Client: A leucine on one of the target's helices meets several side chains of my nanobody. The target is glycerol-3-phosphate cytidylyltransferase from Pseudomonas, possibly just one domain.

Target sequence: MSGKCVKQKNIMVLCRHVGVLLNYSGLLNEVGYFHVILCSNMKEVLSTVDKTKKIDCFIVDGFRIDSTDKQYIRRLNRRCLIKNFMLIGDLAFGDQPRLFTWAKTHCIPLLGISKQPVSASDLKRYLEIL

Starting nanobody: QVQLVESGGGLVQAGGSLRLSCAASGRTSSLYIMGWFRQAPGKEREFVAAIEASADDTYYADSVKGRFTISRDNAKNTVYLQMNSLKPEDTAVYYCAAVAPSDGTSPFYFRIYWGQGTQVTVSS

Consultant: That is the target's L22, numbering sequentially along each chain. Every structure and binding outcome here is a prediction, with no affinity measurements behind it. Each candidate is compared with the template, the best design so far.

Client: What about Y to R at position 32, in CDR1? The tyrosine only grazes the target's L38 and E44.

Consultant: This is predicted to improve binding greatly, and becomes the template. Arginine forms a salt bridge with the target's E44 and hydrogen bonds to S40 and the L38 backbone. Its long, positive side chain seems well matched to this polar spot.

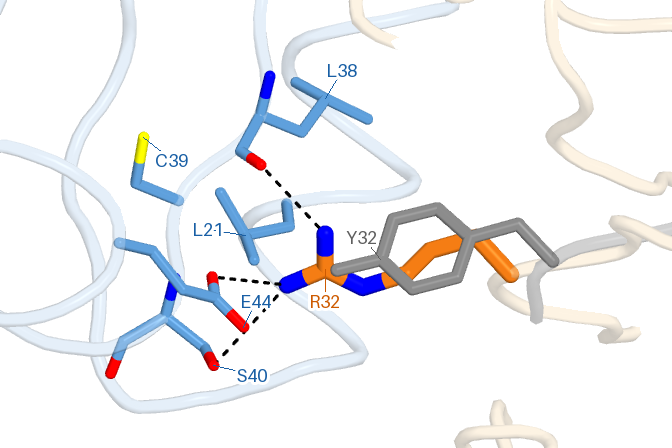
Y to R at position 32 near target L38, S40 and E44, with the old side chain gray, the new orange and target residues blue. The close-ups each come from a single predicted structure, whose polar contacts are dashed; the text follows the consensus of the predictions, so the two can differ.

Client: And V to L at position 99, in CDR3? Valine rests against the target's L22 and L38.

Consultant: That is predicted to impair binding. Leucine keeps those partners, but the binder's I33, A50 and Y59 lose contacts, suggesting that extra bulk displaces the surrounding surface.

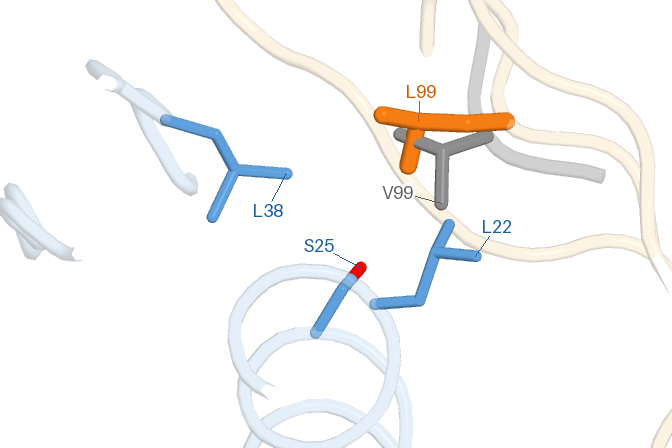
V to L at position 99, beside target L22 and L38.

Client: Y to W at position 109? This CDR3 tyrosine lies against the target's N10, H35 and I37, hydrogen bonding to N10.

Consultant: Predicted binding hardly moves, so the template stays. Tryptophan loses the hydrogen bond but adds the target's V36, perhaps an even trade.

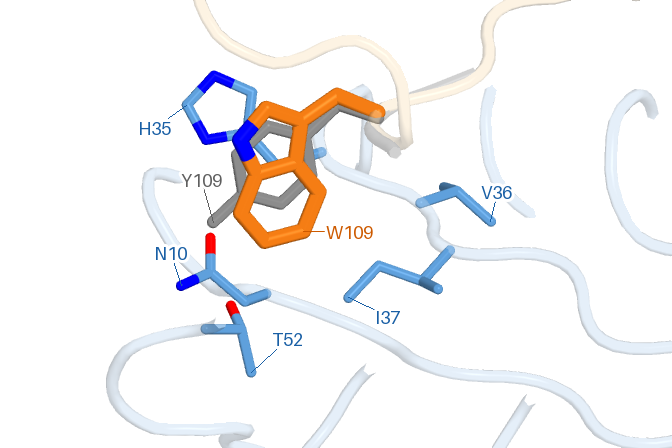
Y to W at position 109, among target N10, H35, V36 and I37.

Client: I to M at position 33, where CDR1 meets the target's V18, L21 and L22?

Consultant: Methionine is predicted to impair binding. It misses L21, and the binder's A50 leaves L22. Branched isoleucine probably fits this hydrophobic patch more snugly.

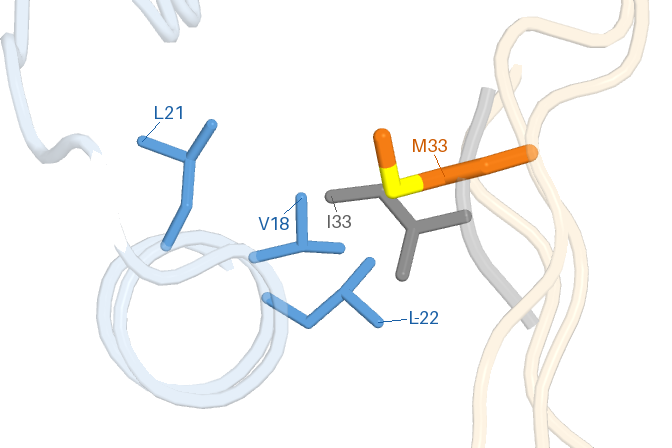
I to M at position 33, facing target V18, L21 and L22.

Client: Consider D to S at position 57 with R to T at position 111. The aspartate touches the target's V18, the arginine its F34.

Consultant: The pair leaves predicted binding about level and is not kept. Serine has no steady partner, while threonine hydrogen bonds to the target's N29. A loss and a gain may cancel.

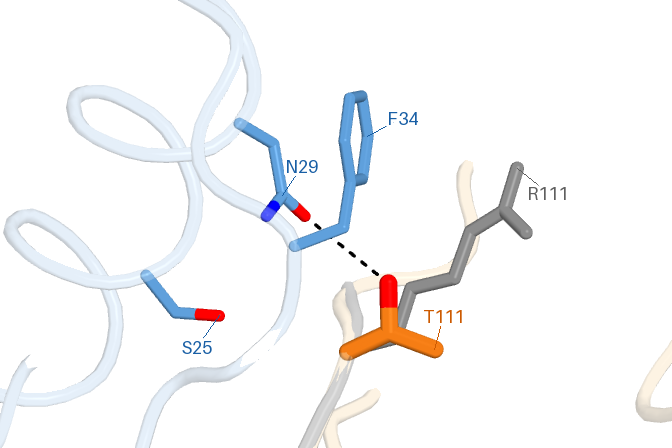
R to T at position 111, near target N29 and F34.

Client: Suppose I to M at position 33 accompanies R to T at position 111. The originals touch the target's V18, L21 and L22, and its F34, respectively.

Consultant: Together they are predicted to impair binding severely. Methionine again misses L21, threonine finds no lasting contact, and the binder's I112 leaves the target's G26 and N29. That wider loosening may explain a cost beyond methionine's alone.

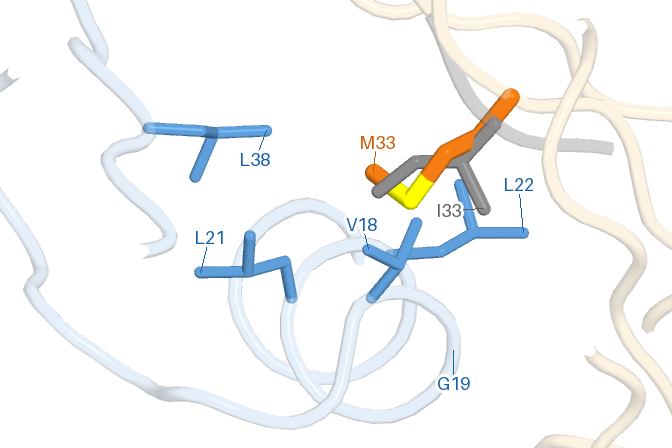
I to M at position 33, with target V18, L21 and L22.

Client: F to L at position 110? The phenylalanine covers the target's L38, and its backbone hydrogen bonds to that of V36.

Consultant: The change is predicted to impair binding. Both interactions survive, but the binder's I33, A50 and Y59 lose contacts with the helix. The ring may help seat the whole nanobody.

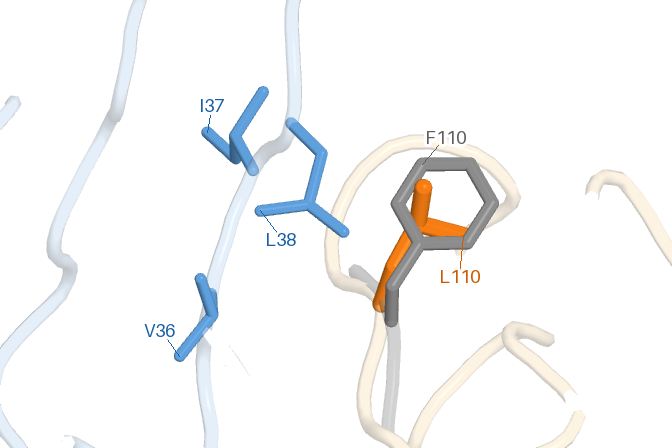
F to L at position 110, alongside target V36 and L38.

Client: I to R at position 112? Isoleucine nestles against the target's L22, S25, G26 and N29, with a backbone hydrogen bond to N29.

Consultant: Arginine is predicted to impair binding drastically, and no reliable bound arrangement emerges. A long, charged side chain probably cannot fit so close to the helix.

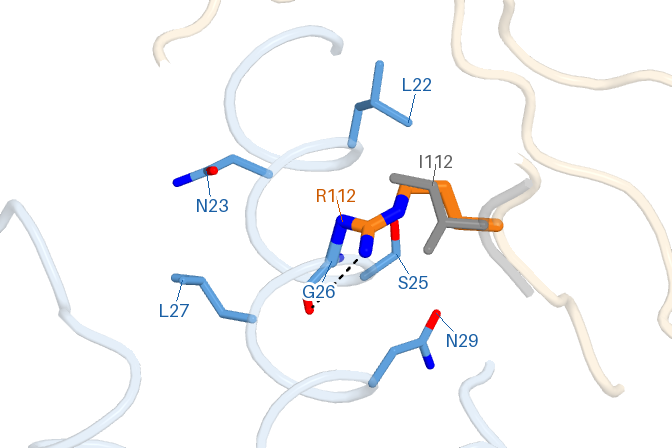
I to R at position 112, by target L22, S25, G26 and N29.

Client: How about S to V at position 102 plus F to Y at position 108? Serine brushes the target's F34; phenylalanine touches its T52.

Consultant: This candidate is predicted to improve binding and becomes the template. Valine settles on the target's H35, and tyrosine spans T48, K51 and T52. The binder's Y109 gains T52 but leaves H35, and its R111 eases off F34. Broader CDR3 packing may be responsible, though neither change can be credited alone.

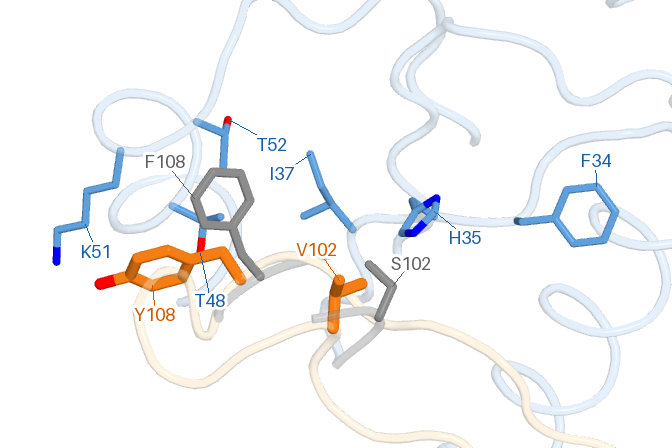
S to V at position 102 and F to Y at position 108, with target H35, T48, K51 and T52.

Client: On this template, I to M at position 33? Isoleucine still touches the target's V18, L21 and L22.

Consultant: Once more it is predicted to impair binding. Contacts shift both ways elsewhere, but the recurring loss of L21 seems the likeliest cause.

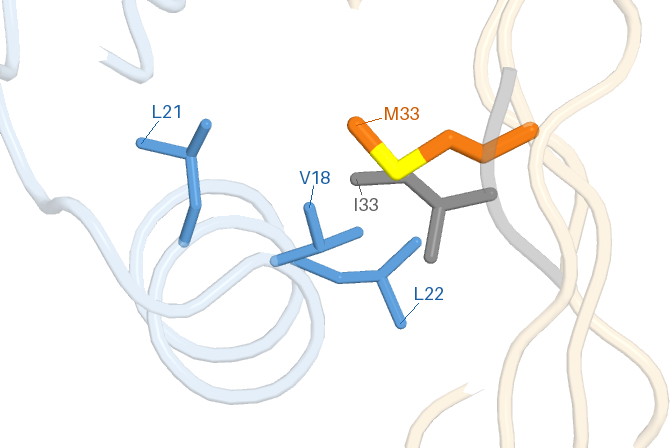
I to M at position 33, next to target V18, L21 and L22.

Client: R to N at position 32? Arginine holds the target's E44 and L38 backbone.

Consultant: Asparagine is predicted to impair binding sharply, leaving no trustworthy model of the complex. Short and neutral, it cannot supply the salt bridge, which presumably matters here.

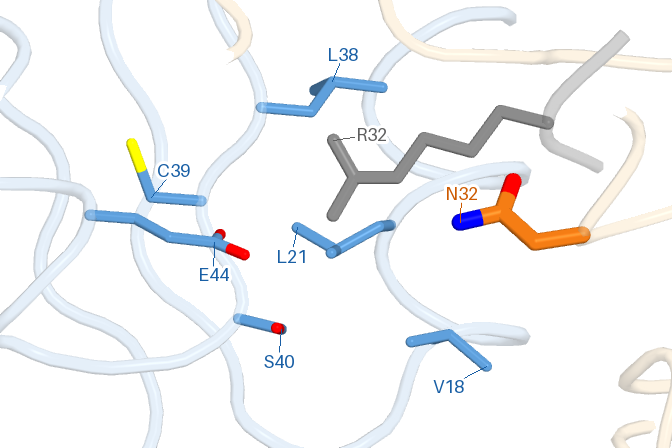
R to N at position 32, near target L38 and E44.

Client: V to I at position 102, where valine sits on the target's H35?

Consultant: Predicted binding is essentially unchanged, so valine stays. Isoleucine also sits on H35, its extra carbon apparently adding little.

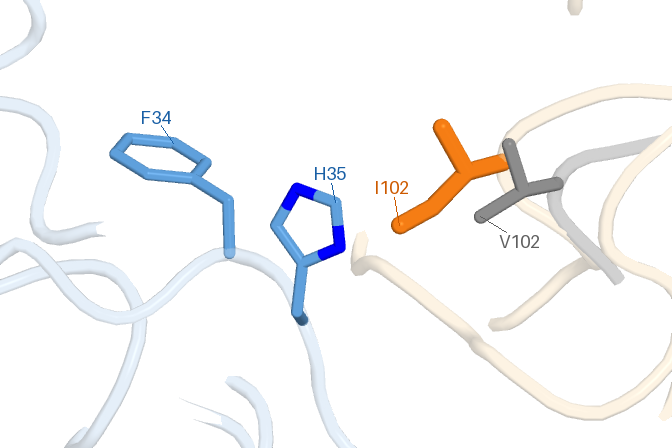
V to I at position 102, beside target F34 and H35.

Client: And V to I at position 102 with Y to W at position 109? Valine touches the target's H35; tyrosine now touches I37 and T52 and hydrogen bonds to the K53 backbone.

Consultant: The combination is predicted to impair binding. Isoleucine keeps H35, while tryptophan lies across N10, H35, V36 and I37, abandoning T52 and K53. Each was tolerated separately, tryptophan on an earlier template, so either those losses or crowding around H35 could be responsible.

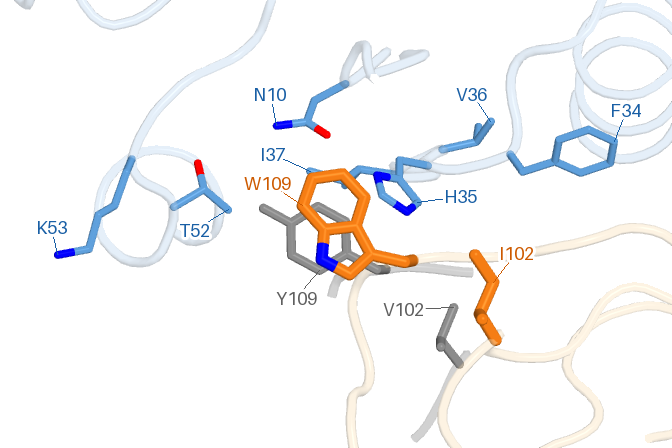
V to I at position 102 and Y to W at position 109, with target H35, I37, T52 and K53.

Client: A to G at position 50, in CDR2? Alanine meets the target's G19 and L22.

Consultant: Removing that methyl group is predicted to impair binding. Glycine merely skims the target's V18, probably leaving a gap against the helix, and other contacts rearrange.

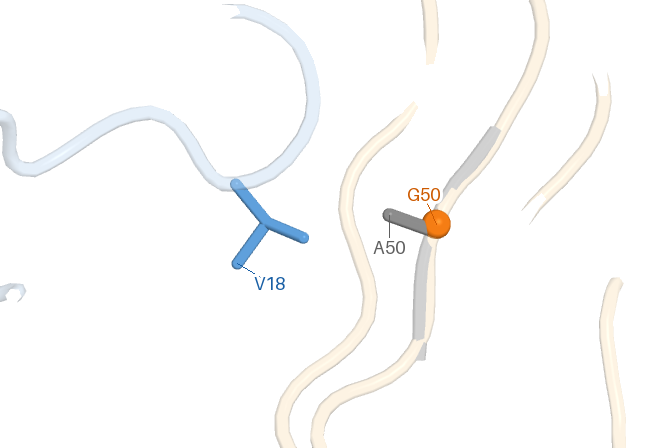
A to G at position 50 near target V18, with the old binder overlaid on the new pose.

Client: V to R at position 102, again starting from valine on the target's H35?

Consultant: It is predicted to impair binding heavily. Arginine touches F34 and H35 and hydrogen bonds to H35, but the binder's Y108 loses the target's T48 and T52. Accommodating it may distort the loop.

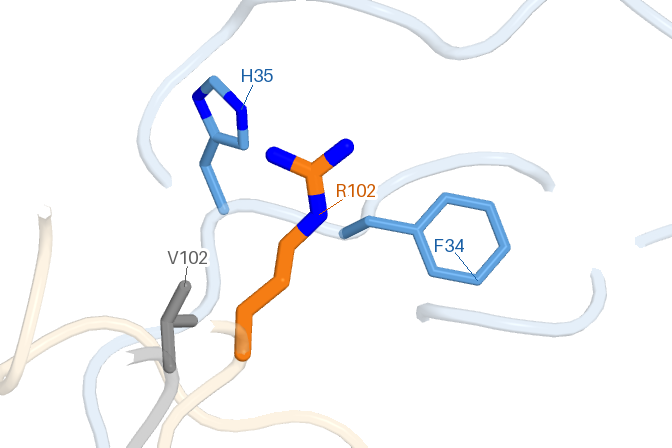
V to R at position 102, against target F34 and H35.

Client: D to G at position 56? This CDR2 aspartate has no consistent target partner.

Consultant: No real difference in binding is predicted, and the template stands. Glycine has no partner either, which probably explains the indifference.

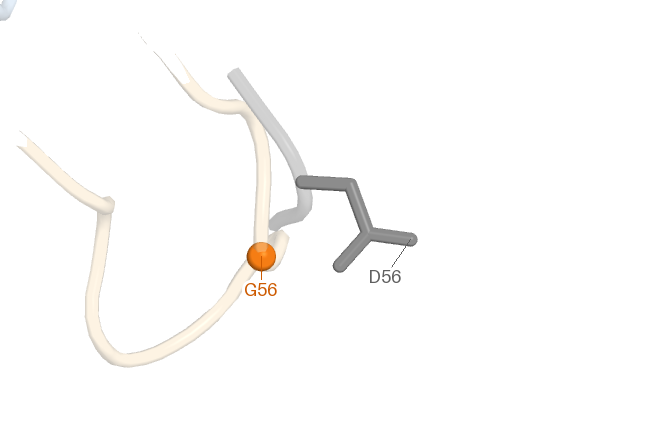
D to G at position 56, with no target residue close enough to draw.

Client: R to T at position 111 by itself? Arginine now only brushes the target's F34.

Consultant: Threonine is predicted to improve binding and is kept. It hydrogen bonds to the F34 backbone, plausibly a firmer hold than a flexible arginine's. That bond was absent in the earlier pairings, so the benefit may depend on its surroundings.

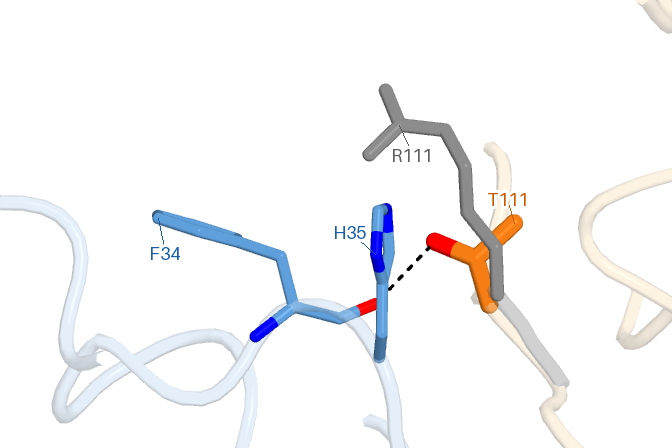
R to T at position 111, next to target F34 and H35.

Client: Which design comes out best overall?

Consultant: That last one, carrying R32, V102, Y108 and T111. It is predicted to improve binding greatly over the start, with a confidently modelled interface.

Final nanobody: QVQLVESGGGLVQAGGSLRLSCAASGRTSSLRIMGWFRQAPGKEREFVAAIEASADDTYYADSVKGRFTISRDNAKNTVYLQMNSLKPEDTAVYYCAAVAPVDGTSPYYFTIYWGQGTQVTVSS

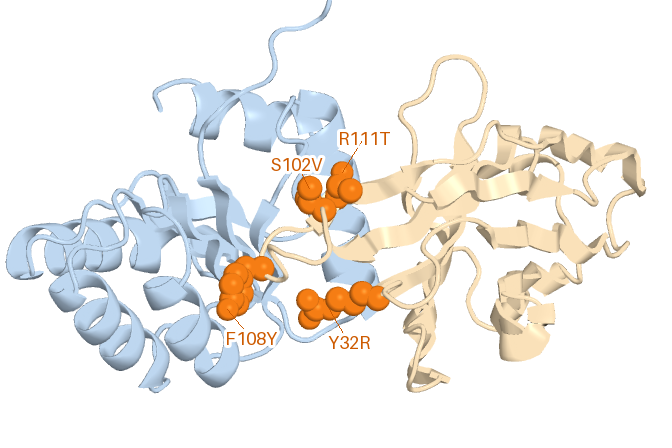
The final complex, target pale blue and binder pale orange, with changed side chains as orange spheres.

Client: So what does this target want?

Consultant: The predictions favor a long, positive side chain at binder position 32, reaching the target's E44 and L38 backbone. Around the target's L22 they favor close hydrophobic packing from the binder's I33, A50 and framework F37 and F47, with compact V99 nearby and I112 against the helix. Along the target's strand and neighboring residues, they favor aromatic rings at binder positions 108 to 110, including F110's backbone bond to target V36, a modest branched side chain at 102, and threonine at 111.

They argue against arginine at 102 or 112, asparagine at 32, methionine at 33, glycine at 50 and leucine at 99 or 110, and against assuming that separately tolerated changes combine safely.